# Candidate mutations in an antibody Fv against an AhpD-family alkylhydroperoxidase-like protein

The target is an alkylhydroperoxidase-like protein of the AhpD family, from Thermodesulfobacteriota; the sequence shown may be one domain of it.

Target sequence: MAEKQIEIHKQIGENWGTYMKLMPEVGDLYDQFHGEVYKDGTVKAKEKRLMAIVGALVSGCRACMLYQTKEALNLGATVDEILETCAVAISLGGTMAAGEATHIMGFLKELGKID

Starting antibody Fv, heavy chain (HC) and light chain (LC), each numbered sequentially from its first residue: VH: EVQLQESGPSLVKPSQTLSLTCSVTGDSITKIQRSWIRKFPGNKLEYMGYISLLGSTDYHPSLKSRISITRDTSKNQYYLQLNSVTTEDTATYYCARYRLDYWGQGTSVTVSS VL: DIVLTQSPATLSVTPGDSVSLSCRASQSVDQRLHWYQQKSHESPRLLIKYTDVLESGIPSRFSGSGSGTDFTLSINSVETEDFGMYFCQQHYGGLPTFGGGTKLEIK

Co-folded model of the target and the binder:
Amino acid sequence: MAEKQIEIHKQIGENWGTYMKLMPEVGDLYDQFHGEVYKDGTVKAKEKRLMAIVGALVSGCRACMLYQTKEALNLGATVDEILETCAVAISLGGTMAAGEATHIMGFLKELGKID
Amino acid sequence: EVQLQESGPSLVKPSQTLSLTCSVTGDSITKIQRSWIRKFPGNKLEYMGYISLLGSTDYHPSLKSRISITRDTSKNQYYLQLNSVTTEDTATYYCARYRLDYWGQGTSVTVSS
Amino acid sequence: DIVLTQSPATLSVTPGDSVSLSCRASQSVDQRLHWYQQKSHESPRLLIKYTDVLESGIPSRFSGSGSGTDFTLSINSVETEDFGMYFCQQHYGGLPTFGGGTKLEIK
């Protein structure tokens, strides 16, 4: 079976939930920190998620790039905005970031956002 | 033992400001996010907003224009201020901490002429 | 906002019956779904945290299950003290939201 980014995203979410159940004090602090970082501020929440996609691609964090792409879409990010965000990451991370961006392409195909 | 206790007026006139206090014992208010929740007649719960451990706030979108949550760390108290109240703000008001595992007793507030 | 829809609105049962209460989320909340009980004139009481973790001091007849968007609170052999309101609550993203509640009442 071909690797599905949707299944990877689902499995990561479930496994993070498992960690939260085992380490609730750590999870509570992480979630509160996450909320403070990504709420609307001078930079709006959608744009913060696009920034996070860049960081995920440059660092090679698969969990981060799928999660942040999903959150950006939930906030109304367009495919074009995500593609331009990928281009910014590639300008900084070169061929490695381009390779990581192929995972976002697979995710978008599976979500029906592109062909 | 962690305890939270709401205090404030039980009756407020329309167009006035509702001001409530949450007094906390057994826990520092700066170590965890502090919340205000209300329950309307008819048993609907609404999360109103919070003040974070760093003192920043976030509020329910429908309340943003008229709500303020503040704190006084020296008194270990935090506060709700709701401006321009209407009869639709009649509710039982609760303070609670982040996990919503400790709640105050609740204080009933009626907005009426 | 993540909307939580609870069903049924009212559930009438006889003590000793086993029941299930449903909570459906408008989008995935992973496992960040919690259940509360509220009896008349009392504050909400946390029963189940993170879908299926029983809060300390809560009787074992309560249990939770589900994931993503569909969640269930189960009460095995309802006791007279269990009648009251039950709310689900999510804390996945943004501010927490609550379901509209299910009233568990004596038949």

The structures here are predicted, and every change in binding is a computer model's judgement of them, not a laboratory measurement.

## HC Arg99→Thr with LC Tyr50→Arg

What happens when HC Arg99, in CDR-H3, becomes threonine while LC Tyr50, in CDR-L2, becomes arginine?

This candidate is predicted to destabilize the complex strongly, so the starting design stays in place. Originally, HC Arg99 forms salt bridges with the target's Glu25 and Asp28, while LC Tyr50 lies against the target's Met20 and Lys21 and hydrogen-bonds to Asp28. Neither new side chain can be placed reliably. Threonine has no charge to offer the two acids, which may contribute, but the two mutations are not separated.

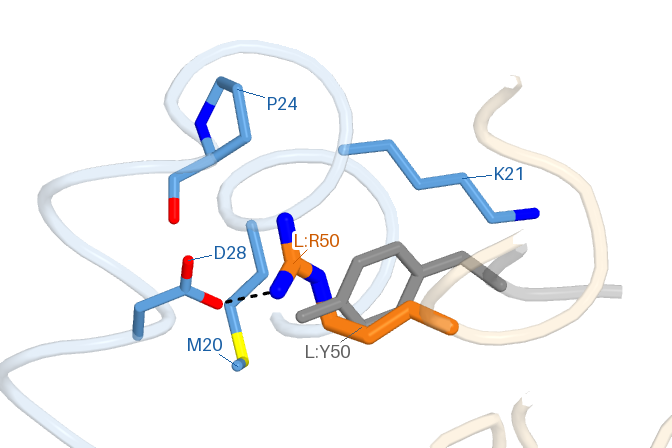
LC Tyr50→Arg beside the target's Met20, Lys21, Pro24 and Asp28, with the old side chain in gray, the new one in orange and the target's residues in blue. Each close-up shows one of several predicted models, with close polar atoms joined by dashes; a bond that most other predictions lack is treated as absent in the text.

## LC Gly94→Gln

Can a longer, polar side chain do something useful at LC position 94, in CDR-L3, where glycine makes no steady contact with the target?

The mutation is predicted to stabilize the complex, and it is carried forward. The Gln94 side chain hydrogen-bonds to the backbone of the target's Gly35 and rests against Gly35 and Lys39. Elsewhere the contacts shift: HC Ser52 gains a hydrogen bond to the target's Glu36 and HC Lys64 a salt bridge to Asp40, while HC Tyr50 loses its bond to Glu36, HC Arg99 its salt bridge to Glu25, and LC Tyr50 its bond to Asp28. The new polar contact probably accounts for some of the predicted gain.

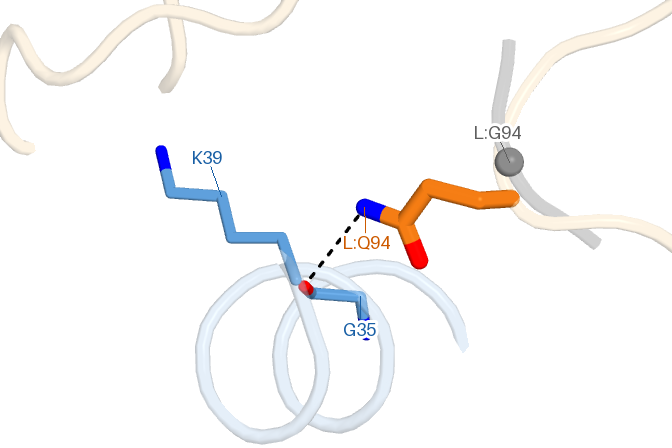
LC Gly94→Gln beside the target's Gly35 and Lys39.

## HC Gln33→Asn

Does it matter if HC Gln33, in CDR-H1, is shortened to asparagine, which keeps the same amide group?

It does: the shorter residue is predicted to stabilize the complex, and Asn33 joins the best design so far. The backbone at this position hydrogen-bonds to the target's Gln32 before and after, but asparagine also packs against Gln32. Nearby, HC Tyr50 regains its hydrogen bond to the target's Glu36 as HC Ser52 gives its own up. A smaller polar side chain may simply fit better here.

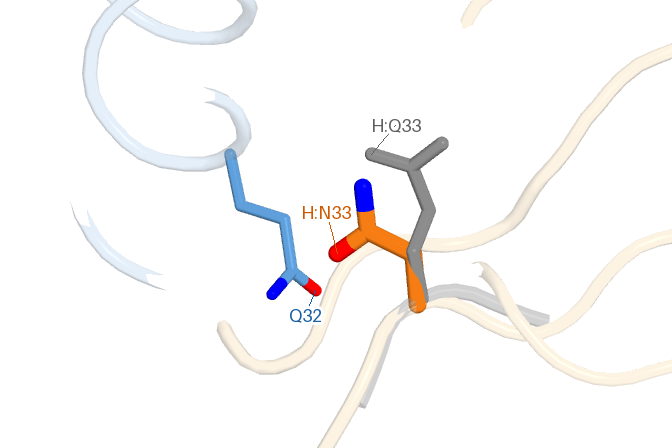
HC Gln33→Asn beside the target's Gln32.

## LC Gln31→Met with LC Val53→Ala

How does the model judge a swap of polar LC Gln31, in CDR-L1, for methionine, made together with a trim of LC Val53, in CDR-L2, to alanine?

The pair is predicted to leave stability about where it was, and it is not kept. Gln31 hydrogen-bonds to the backbone of the target's Glu14 and to Lys21, and touches Gly17; Met31 only packs against Glu14. Ala53 still rests on Lys21, as valine does, and LC Tyr92 gains contact with the target's Tyr67. That gain may offset the lost polar contacts, though the individual effects remain unknown.

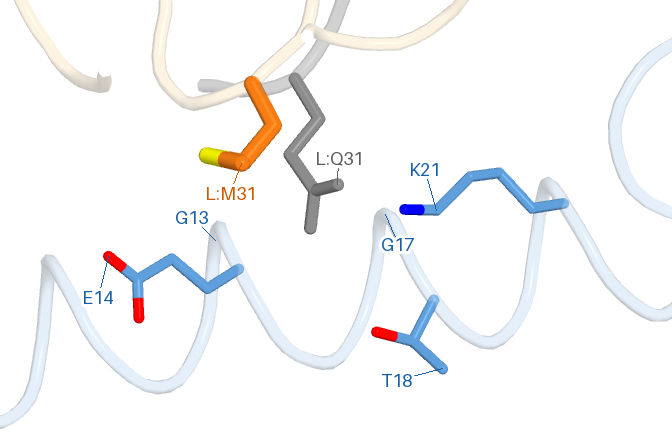
LC Gln31→Met beside the target's Gly13, Glu14, Gly17, Thr18 and Lys21.

## HC Ile32→Thr with HC Leu54→Ile

What do two modest changes do at the edge of the interface, HC Ile32 to threonine in CDR-H1 and HC Leu54 to isoleucine in CDR-H2?

Together they are predicted to stabilize the complex, and both are carried forward. The contacts do not show why. Residue 32 has only a marginal contact with the target's Gln32 in either form, and residue 54 has no steady contact before or after. Nor can the benefit be assigned to one mutation rather than the other.

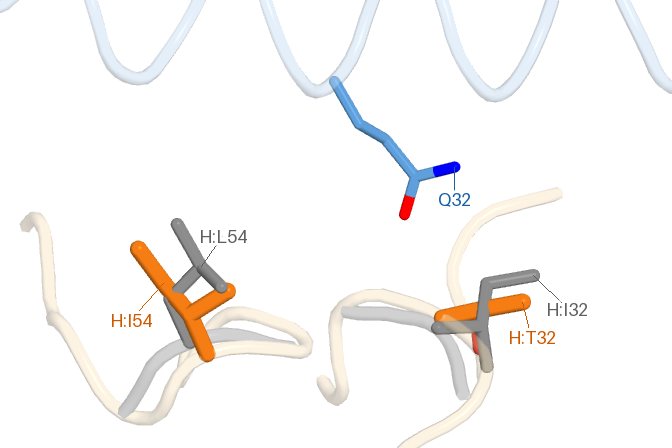
HC Ile32→Thr and HC Leu54→Ile, with the target's Gln32.

## HC Arg99→Pro

Is the charge of HC Arg99 needed, or can uncharged proline take its place?

Proline is predicted to make little difference to the stability of the complex, and arginine stays. Arg99 packs on the target's Asp28 and forms a salt bridge with it, whereas Pro99 has only slight contact there. HC Leu53 also loses its contact with the target's Gln32. In exchange, LC Tyr50 gains a hydrogen bond to Asp28, which may make up for part of the missing charge pair.

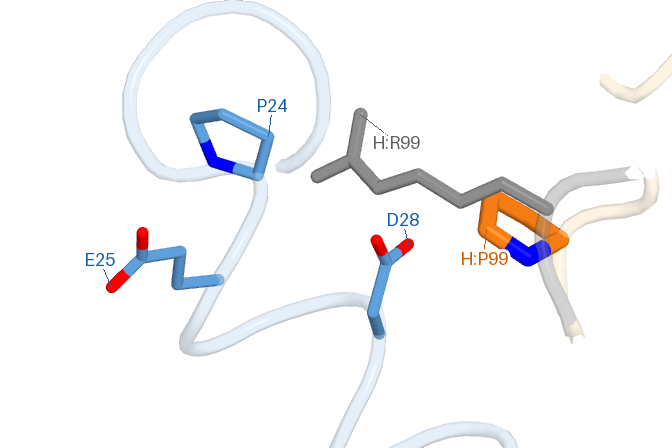
HC Arg99→Pro beside the target's Pro24, Glu25 and Asp28.

## HC Tyr98→Leu

Would leucine, greasy but not aromatic, serve as well as HC Tyr98 in CDR-H3?

This mutation is predicted to destabilize the complex by a wide margin, and it is dropped. The listed contacts offer no warning, since both tyrosine and leucine pack against the target's Asp28 and Gln32. One inference is that leucine, lacking the flat aromatic ring, fills this spot less well.

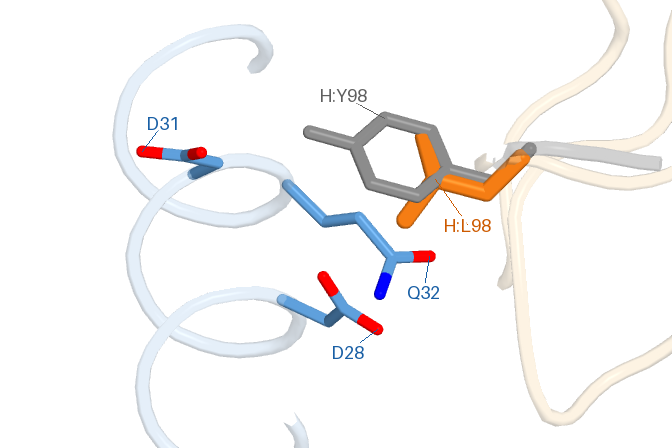
HC Tyr98→Leu beside the target's Asp28, Asp31 and Gln32.

## HC Tyr98→Phe

What if the same HC Tyr98 keeps its ring and loses only its hydroxyl group?

Phenylalanine is predicted to hold the complex about as stable as before, so the best design so far does not change. Phe98 packs on the target's Asp28 and Gln32 just as tyrosine does, and HC Arg99 picks up a salt bridge with Asp31. Set beside the leucine candidate, this suggests that the ring matters here and the hydroxyl matters little.

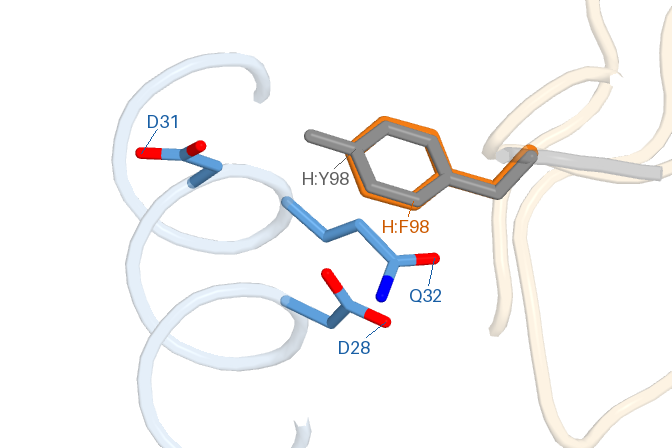
HC Tyr98→Phe beside the target's Asp28, Asp31 and Gln32.

## HC Asn33→Tyr

If asparagine touches the target at HC position 33, would a much larger tyrosine do more?

It touches more, yet the mutation is predicted to destabilize the complex severely, and Asn33 remains. Tyr33 keeps the backbone hydrogen bond to the target's Gln32 and adds hydrogen bonds and packing that reach Glu36. Meanwhile HC Tyr50 loses its hydrogen bond to Glu36, HC Asp58 its contact with Lys39, and LC Gln94 its packing on Gly35. The bulk of tyrosine probably disturbs its neighbors at more cost than its own contacts repay.

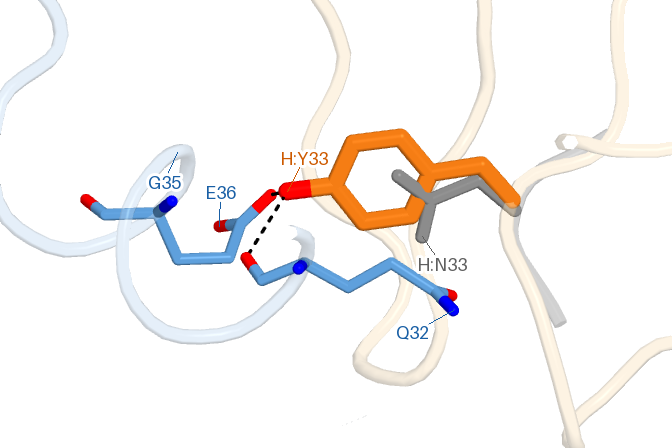
HC Asn33→Tyr beside the target's Gln32, Gly35 and Glu36.

## LC Thr51→Ala with LC Gly93→Tyr

Can an aromatic side chain at LC Gly93, in CDR-L3, find a partner on the target when LC Thr51, in CDR-L2, also becomes alanine?

It finds several, but the pair is predicted to be roughly neutral for the complex and is set aside. Position 51 has no steady contact in either form. Tyr93 packs on the target's His34, Tyr67 and Glu71; LC Gln27 reaches Asn74, and LC Asp30 now bonds to and packs on Tyr67. Against this, Asp30 leaves Gly13, LC Gln31 loses the backbone of Glu14, and LC Tyr92 loses its hydrogen bond to Glu71. The gains and losses may cancel.

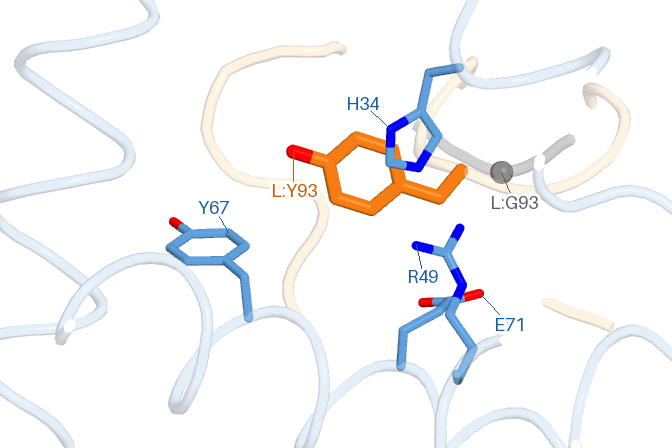
LC Gly93→Tyr beside the target's His34, Arg49, Tyr67 and Glu71.

## LC Arg32→Lys with LC Gly93→Tyr

Does lysine replace LC Arg32, in CDR-L1, when LC Gly93 is tyrosine as well?

The combination is predicted to destabilize the complex greatly and is rejected. Lys32 keeps the salt bridge to the target's Asp31, so loss of that contact is not the explanation. Tyr93 has only faint contact with Glu71, Asn74 and Leu75. LC Gln94 loses its hold on Gly35 and HC Leu53 its contact with Gln32, despite new hydrogen bonds from LC Gln27 to Asn74 and LC Tyr50 to Asp28. The loss at Gly35 may weigh heavily, but neither mutation can be blamed alone.

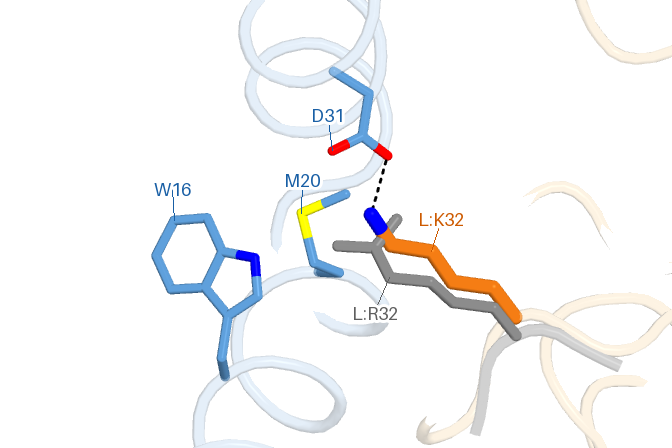
LC Arg32→Lys beside the target's Trp16, Met20 and Asp31.

## HC Ser56→Tyr with LC Arg32→Leu

What follows when small HC Ser56, in CDR-H2, becomes tyrosine and charged LC Arg32 becomes leucine?

The model predicts a large destabilization of the complex, and neither mutation is retained. Ser56 hydrogen-bonds to the target's Glu36 and Lys39, and Arg32 forms a salt bridge with Asp31. The replacements have no dependable predicted placement. Leucine cannot supply the positive charge that pairs with Asp31, a plausible part of the problem, but the share due to Tyr56 is unknown.

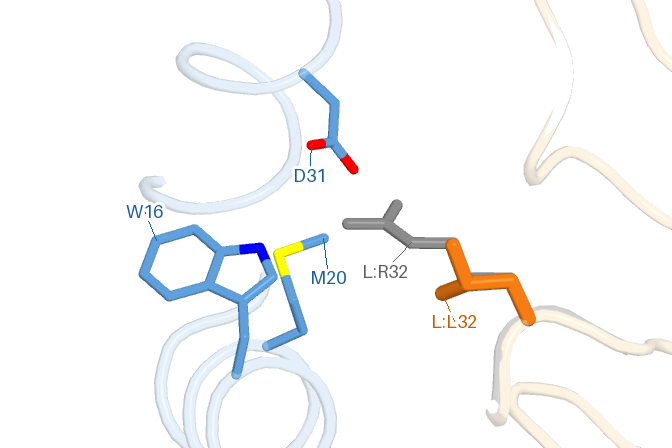
LC Arg32→Leu, laid onto the earlier design's pose, beside the target's Trp16, Met20 and Asp31.

## LC Arg32→Glu

And if LC Arg32 alone changes, with its charge reversed to glutamate?

This single mutation is predicted to destabilize the complex, though less drastically than the previous candidate, and arginine is kept. The salt bridge to the target's Asp31 disappears and Glu32 makes no steady contact, while LC Gln27 gains a hydrogen bond to Asn74. Two negative charges would be expected to repel each other, which fits the result.

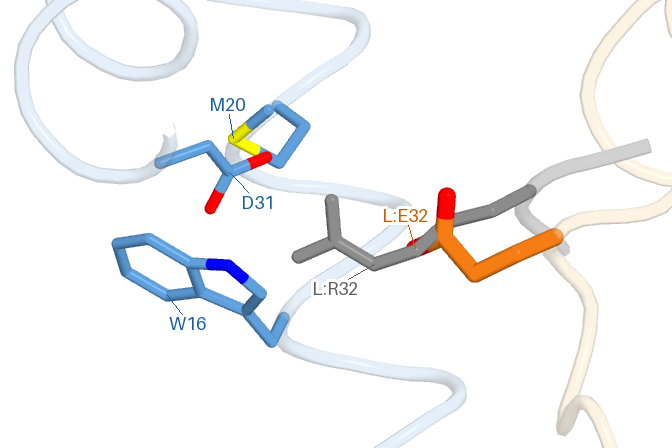
LC Arg32→Glu beside the target's Trp16, Met20 and Asp31.

## LC Gln31→Met with LC Gly93→Tyr

Do methionine at LC position 31 and tyrosine at LC position 93 work as a pair?

They are predicted to destabilize the complex, and the best design so far stands. Met31 packs on the target's Glu14 but gives up glutamine's hydrogen bonds to the Glu14 backbone and to Lys21. Tyr93 adds packing on Glu71. That new contact apparently does not repay the lost polar ones, although the test does not separate the two mutations.

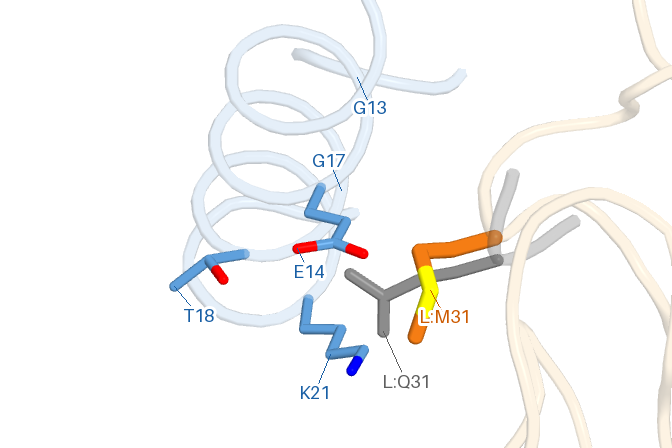
LC Gln31→Met beside the target's Gly13, Glu14, Gly17, Thr18 and Lys21.

## HC Tyr50→His

Could histidine, a smaller ring, stand in for HC Tyr50 in CDR-H2?

Histidine is predicted to destabilize the complex, so tyrosine stays. Tyr50 hydrogen-bonds to the target's Glu36; His50 makes no steady contact. HC Ser52 takes up a bond to Glu36 and HC Ile54 packs there, but HC Asp58 loses Lys39 and LC Gln94 loses its packing on Gly35. The smaller side chain probably falls short of what tyrosine provides.

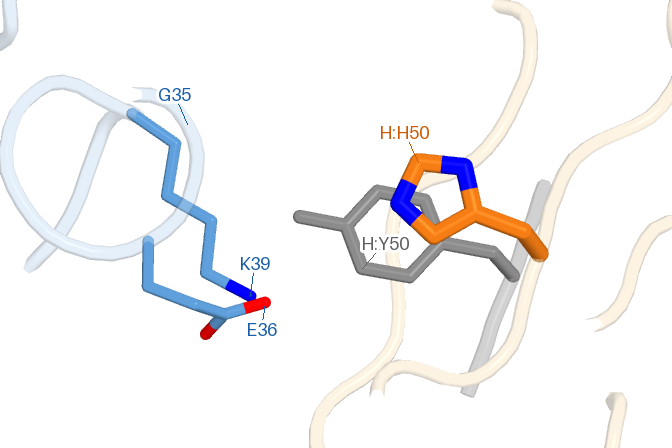
HC Tyr50→His beside the target's Gly35, Glu36 and Lys39.

## LC Gln94→Tyr

Would tyrosine improve on glutamine at LC position 94?

The mutation is predicted to destabilize the complex strongly, and Gln94 is retained. Tyr94 still packs on the target's Lys39, but the hydrogen bond to the Gly35 backbone and the packing on Gly35 are gone. Losing that polar contact is a likely reason.

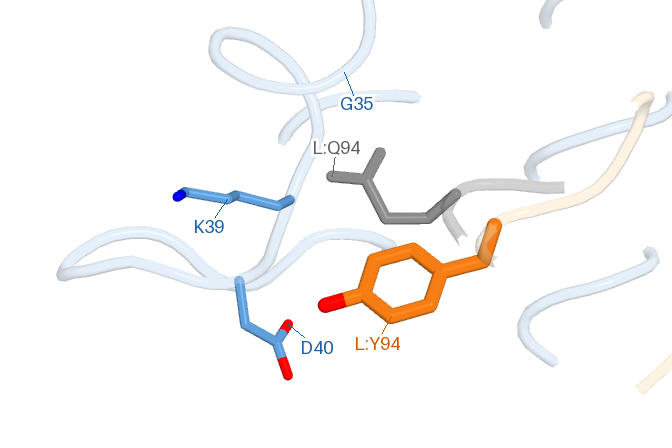
LC Gln94→Tyr beside the target's Gly35, Lys39 and Asp40.

## The best design overall

Which design comes out ahead? It is the one carrying LC Gly94→Gln, HC Gln33→Asn, HC Ile32→Thr and HC Leu54→Ile. It is predicted to form a far more stable complex than the starting design, with moderate confidence in the modelled interface.

Final design: VH: EVQLQESGPSLVKPSQTLSLTCSVTGDSITKTNRSWIRKFPGNKLEYMGYISLIGSTDYHPSLKSRISITRDTSKNQYYLQLNSVTTEDTATYYCARYRLDYWGQGTSVTVSS VL: DIVLTQSPATLSVTPGDSVSLSCRASQSVDQRLHWYQQKSHESPRLLIKYTDVLESGIPSRFSGSGSGTDFTLSINSVETEDFGMYFCQQHYGQLPTFGGGTKLEIK

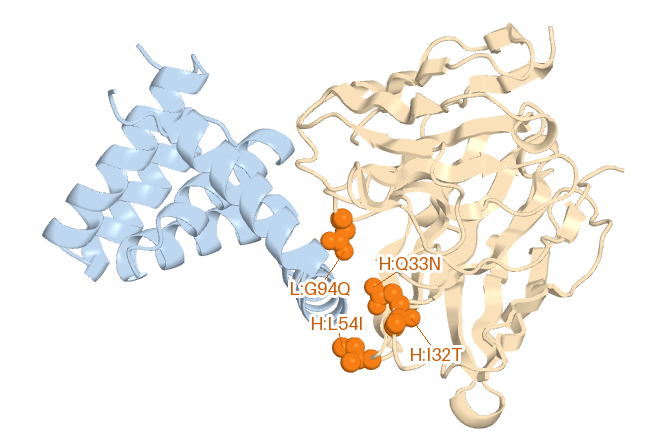
The whole final complex, with the target in pale blue, the binder in pale orange and the side chains that differ from the start as orange spheres.

## What this target wants from a binder

Which positions carry the interface, and what do they need? The predictions favor an aromatic ring at HC 98, against the target's Asp28 and Gln32; tyrosine and phenylalanine serve about equally, and leucine does not. They favor tyrosine over histidine at HC 50, facing Glu36, and a small polar asparagine at HC 33, ahead of both glutamine and tyrosine.

On the light chain, they favor glutamine at position 94, where it meets Gly35 and Lys39; glycine is too little and tyrosine the wrong replacement. Position 32 suits arginine opposite Asp31, and a negative charge there is best avoided. Lysine and leucine were tried only alongside other mutations, so their own effects are open.

What is less settled? HC Arg99 pairs with Asp28, yet proline alone costs little. LC Gln31 has useful polar contacts, but methionine gives mixed results in combinations. Tyrosine at LC 93 brings no predicted benefit in any pairing tried. HC Ser56 and LC Tyr50 make sensible contacts, but were changed only in failing pairs. The benefit of HC Thr32 and Ile54 is shared and unexplained.

The broad lesson is to match the target's acidic patches with positive or hydrogen-bonding groups, and to avoid bulk that adds contacts at one position while loosening its neighbors.